Fitting an antibody to a helix of ribosomal protein uL22

A glutamate sits near the end of a helix in uL22, a protein of the bacterial large ribosomal subunit. Flanked by leucines, it offers an antibody both a charged tip for hydrogen bonding and a short hydrocarbon stem to lean on.

The target sequence is: MEARAYLRNARIAPRKVQIVLDLIRNKPVDIALATLELTPKAASPMVAKLLKSAMANAENNHNMNKDDLYVSECFVCPGPIMKRVMPRAQGRAFRILKRTSHITLVVKEKE

The starting antibody Fv is: VH: EVQLQQSGPELVKPGASVKVSCKASGYVSDHYVSYWVKQSHGKSLEWIGYIGPTLDVISYNQKFKGKATLTVDKSSSTAFMHLNSLTSEDSAVYYCARIVIIDGELYEYWGQGTSVTVSS VL: DIVLTQSPASLAVSLGQRATISCKASQSAIVSKDNYLNWYQQKPGQPPKLLIYAASTLASAIPARFSGSGSGTDFTLNIHPVQEEDAATYYCQQGRLSKMTFGGGTKLEIK

HC and LC mark the antibody's heavy and light chains, each numbered sequentially; residues without either tag belong to the target, where our glutamate is Glu37. Each trial applies its swaps to the parent, the best design so far. All structures and binding effects here are computed, and none is measured.

We begin with HC H31M in CDR-H1, where the histidine hydrogen bonds to the Glu37 backbone and rests against Leu38 and Pro40. Predicted binding is greatly reduced. Methionine touches Leu38, Thr39 and Pro40, but its side chain cannot donate that hydrogen bond, which probably explains the drop.

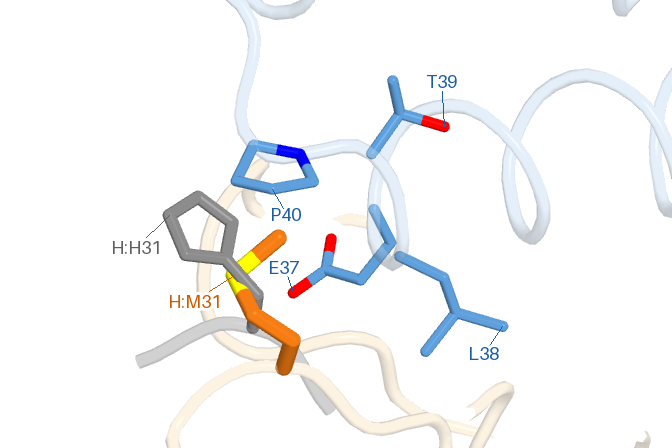
HC H31M beside target Glu37, Leu38, Thr39 and Pro40, with the old side chain gray, the new one orange and the target blue. Here and below, any dashes link polar atoms that lie close in one sampled model; a bond that most other predictions lack is treated as absent in the text.

HC P53S replaces a CDR-H2 proline that leans on Glu37. The predicted effect is positive, and this design becomes the parent. Serine hydrogen bonds to Glu37, plausibly a good use of a small polar residue beside a carboxylate. LC Ser32 also gains contact with Tyr70.

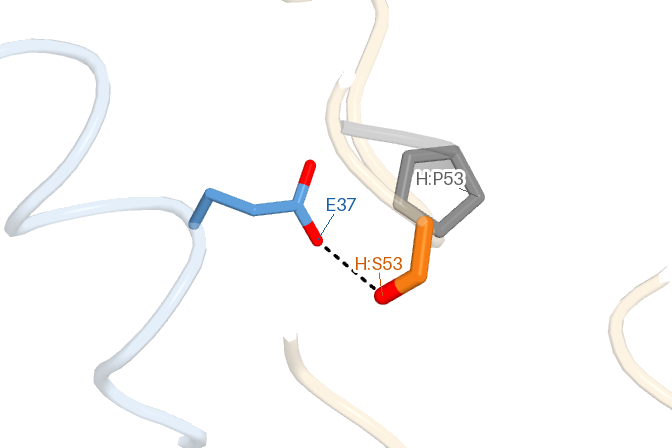
HC P53S with target Glu37.

HC V33I enlarges a CDR-H1 valine lying against Ala34, Glu37 and Leu38. Predicted binding is essentially unchanged, so the parent stays. Isoleucine meets the same three residues, while hydrogen bonds from HC Thr54 to Glu37 and LC Ser28 to Lys110 disappear. The extra carbon seems to fit without adding anything useful.

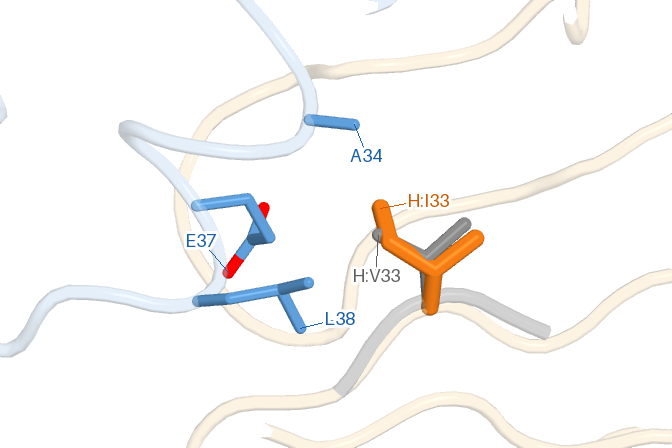
HC V33I with target Ala34, Glu37 and Leu38.

HC V33P puts proline in place of that same helix-facing valine. The result is far inferior by the score. No reliable bound arrangement emerges, so its contacts are unknown. Proline restricts the backbone and lacks an amide hydrogen, so it may distort the loop where isoleucine does not.

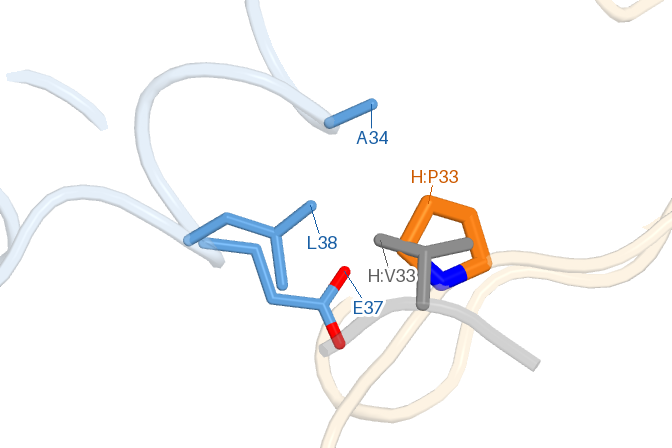
HC V33P with target Ala34, Glu37 and Leu38.

In CDR-H2, HC L55E replaces a leucine that nestles against Leu36, Glu37 and Pro45 and hydrogen bonds to Glu37 through its backbone. This variant is expected to be a weaker binder. The new glutamate only grazes Glu37, and several light-chain polar contacts vanish. A negative charge is probably ill suited to a greasy patch beside another acid.

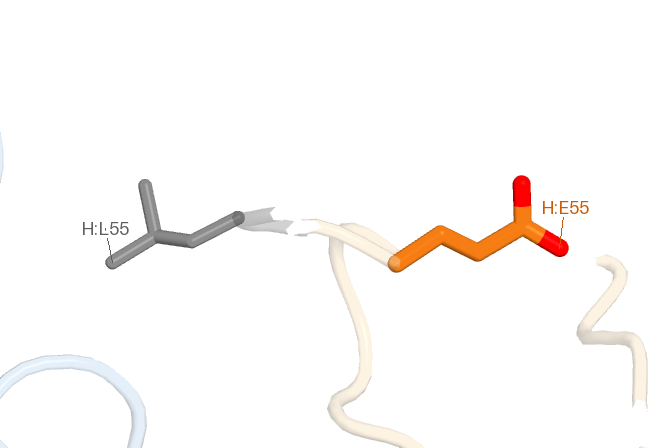
HC L55E, with the old binder overlaid on the new pose and no target residue near enough to draw.

HC L55A trades the same leucine, and its contacts with Leu36, Glu37 and Pro45, for a methyl group. The predicted effect is negative. Alanine hardly reaches Glu37, and HC Ser53 loses its hydrogen bond there. Since a neutral replacement also suffers, losing leucine's hydrophobic bulk likely matters in both cases.

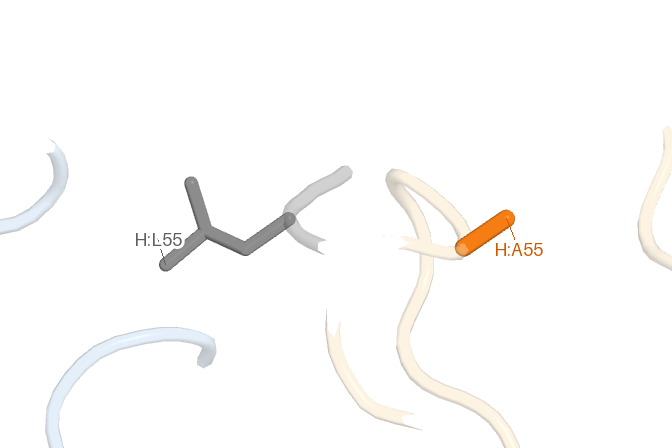
HC L55A, with the old binder overlaid on the new pose and no target residue near enough to draw.

HC H31I revisits the histidine that bonds to the Glu37 backbone and touches Leu38 and Pro40. The design is expected to be a much weaker binder. Isoleucine retains only the Leu38 contact. Two differently shaped hydrophobic residues now give the same outcome, suggesting that the histidine's hydrogen bond is what they cannot replace.

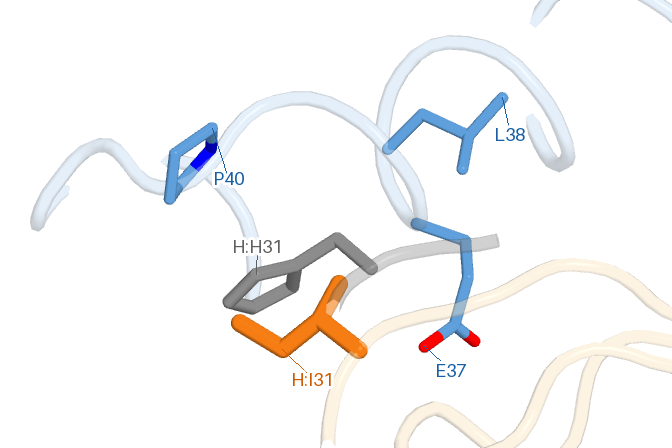
HC H31I with target Glu37, Leu38 and Pro40.

HC G52L adds a side chain to a CDR-H2 glycine that scarcely contacts Glu37. Predicted binding is improved, and the swap joins HC Ser53 in the parent. Leucine settles against Leu33, Ala34 and Glu37, apparently filling vacant space along the helix. Its neighbors adjust: HC His31 gains another hydrogen bond to Glu37 but leaves Leu38, and HC Leu55 exchanges Pro45 for Ala48.

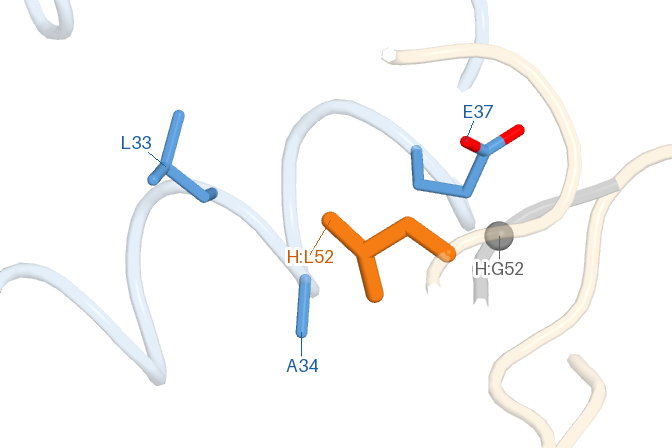
HC G52L with target Leu33, Ala34 and Glu37.

HC Y107F removes the hydroxyl from a CDR-H3 tyrosine with no consistent target contact. The score is about level, and the parent is kept. Phenylalanine also stays clear of the target, so the hydroxyl seems to matter little.

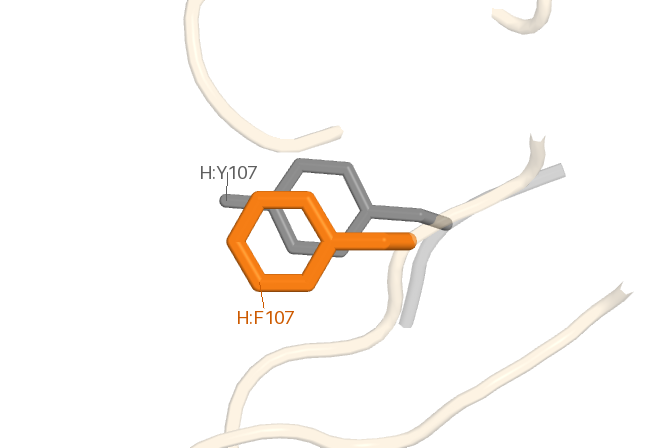
HC Y107F, with no target residue near enough to draw.

In CDR-L1, LC I30K replaces an isoleucine that has no lasting contact with uL22. The predicted effect is neutral, and the swap is dropped. Lysine finds no partner either, presumably leaving its charge in solvent.

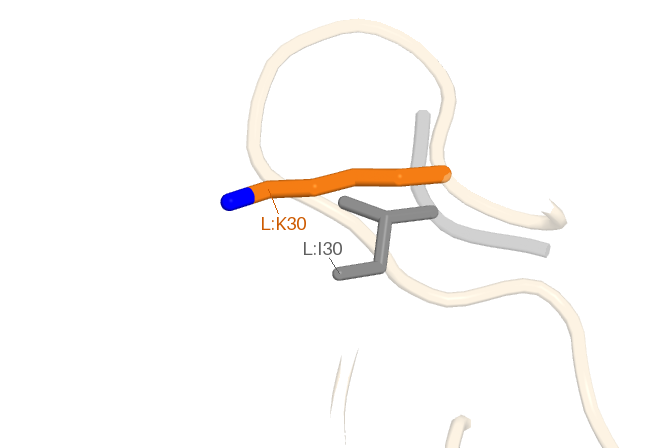
LC I30K, with no target residue near enough to draw.

The next trial combines HC H31S, L52Q, T54K and V57W. In the parent, HC His31 and HC Thr54 hydrogen bond to Glu37, HC Leu52 covers Leu33, Ala34 and Glu37, and HC Val57 touches Leu33. Predicted binding is sharply reduced. The complex cannot be modelled with confidence. Disturbing hydrogen bonding and hydrophobic fit together may be too much, but no single swap can be blamed.

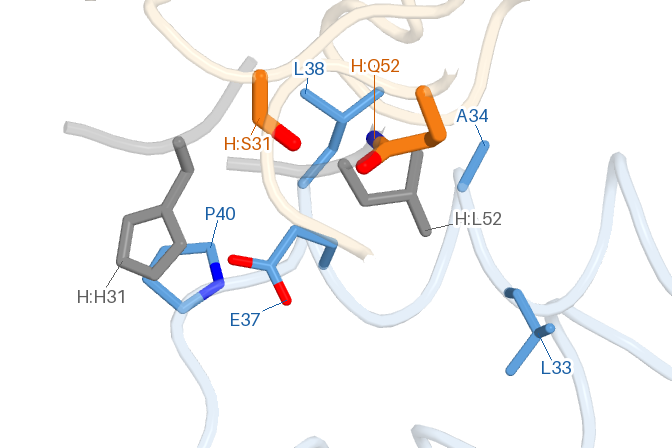
HC H31S and L52Q with target Leu33, Ala34, Glu37, Leu38 and Pro40.

HC V100W introduces a large ring where a CDR-H3 valine just brushes Leu38. Predicted binding is about the same, so valine stays. Tryptophan makes equally little contact, suggesting that bulk here is not directed at the target.

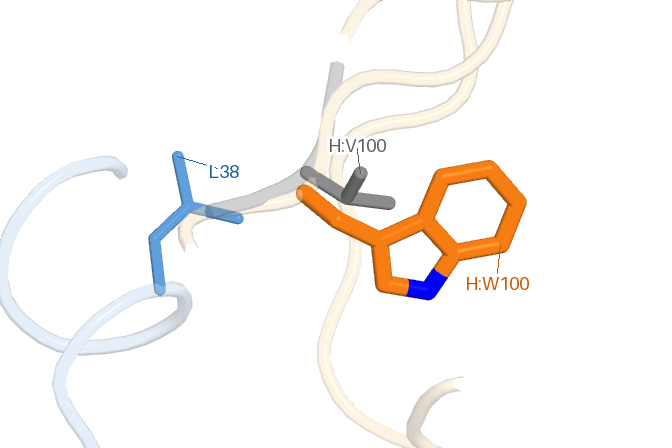
HC V100W with target Leu38.

HC D56Q neutralizes a CDR-H2 aspartate whose backbone hydrogen bonds to Lys52. The design is neither superior nor inferior by the score, and is set aside. Glutamine has no persistent target contact, so both the bond and the charge appear dispensable.

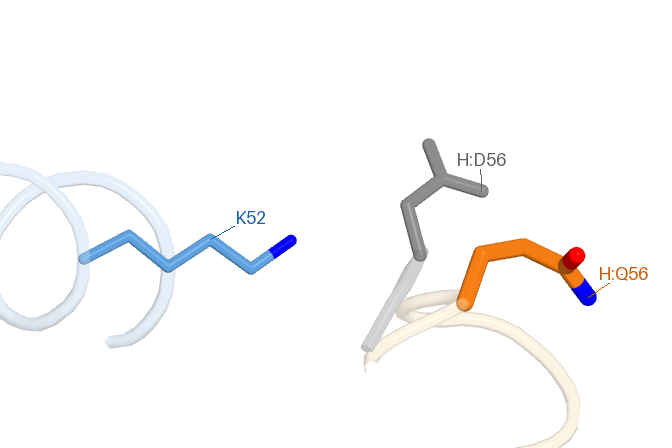
HC D56Q with target Lys52.

Another trial groups HC L55V, D56V and I101S with LC K99S. HC Leu55 contacts Leu36, Glu37 and Ala48, HC Asp56 bonds to Lys52, HC Ile101 touches Leu38, and LC Lys99 engages Asp67 and forms a salt bridge with Asp68. The predicted effect is negative. HC Val55 keeps its backbone bonds but misses Leu36, HC Val56 only skims Lys52, HC Ser101 still meets Leu38, and LC Ser99 loses both aspartates. Reduced hydrophobic contact and the missing salt bridge are plausible causes, though the trial cannot separate them.

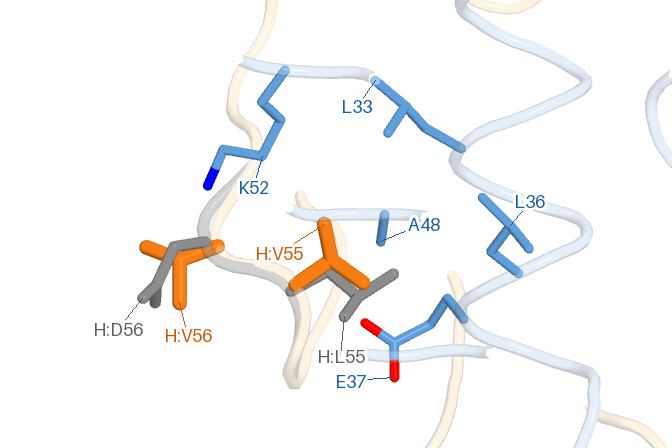
HC L55V and D56V with target Leu33, Leu36, Glu37, Ala48 and Lys52.

HC Y32F and S53P are then tried with LC A29L and G95A. HC Tyr32 grazes Glu37 and Leu38, HC Ser53 hydrogen bonds to Glu37, LC Ala29 has no regular contact, and LC Gly95 brushes Ile31. The combination is superior by the score and becomes the parent. The restored proline leans on Glu37 without serine's bonds, while the other three positions remain marginal or out of contact. Nearby, LC Ser28 gains a backbone hydrogen bond to Lys110 and LC Val31 meets Tyr70. Subtle loop reshaping could be responsible, but the swapped residues' contacts do not explain the gain, and none earns individual credit.

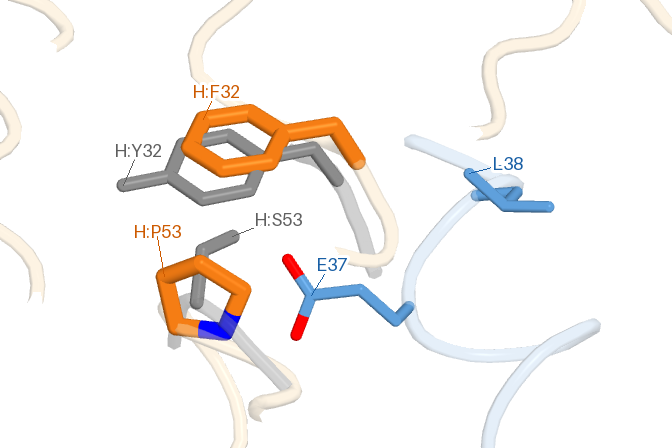
HC S53P and Y32F with target Glu37 and Leu38.

That design is the overall best, with a confidently modelled interface, and is expected to be a much stronger binder than the start. It carries HC Y32F and G52L plus LC A29L and G95A, with HC position 53 back at proline.

Its sequence is: VH: EVQLQQSGPELVKPGASVKVSCKASGYVSDHFVSYWVKQSHGKSLEWIGYILPTLDVISYNQKFKGKATLTVDKSSSTAFMHLNSLTSEDSAVYYCARIVIIDGELYEYWGQGTSVTVSS VL: DIVLTQSPASLAVSLGQRATISCKASQSLIVSKDNYLNWYQQKPGQPPKLLIYAASTLASAIPARFSGSGSGTDFTLNIHPVQEEDAATYYCQQARLSKMTFGGGTKLEIK

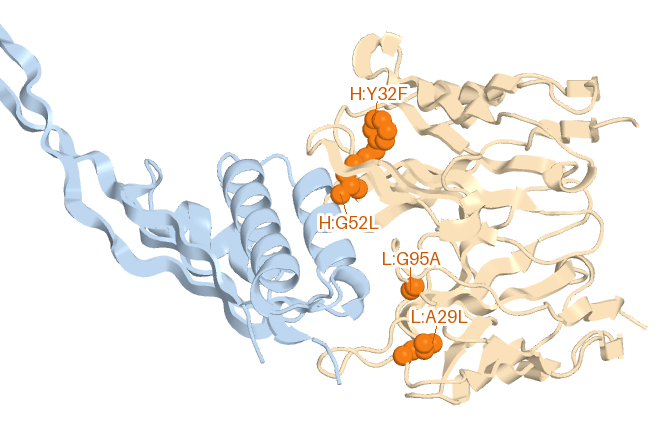
The final complex, with the target pale blue, the binder pale orange and side chains that differ from the start as orange spheres.

The predictions favor a binder that surrounds Glu37 with hydrogen bonds and covers the hydrophobic helix surface beside it. HC His31 and HC Thr54 supply side-chain bonds, leucines at HC 52 and 55 cover Leu33, Ala34, Leu36 and Ala48, and HC 33 accepts valine or isoleucine against Ala34 and Leu38. HC 53 can be serine or proline, depending on its surroundings. In the final model, LC Arg96 and LC Lys99 also pair with Asp30 and Asp68, although neither is tested alone.

The predictions disfavor hydrophobic replacements for HC His31, proline at HC 33, and a small or acidic residue at HC 55. Single swaps at the fringe, such as at HC 56, 100 and 107 or LC 30, are expected to offer little.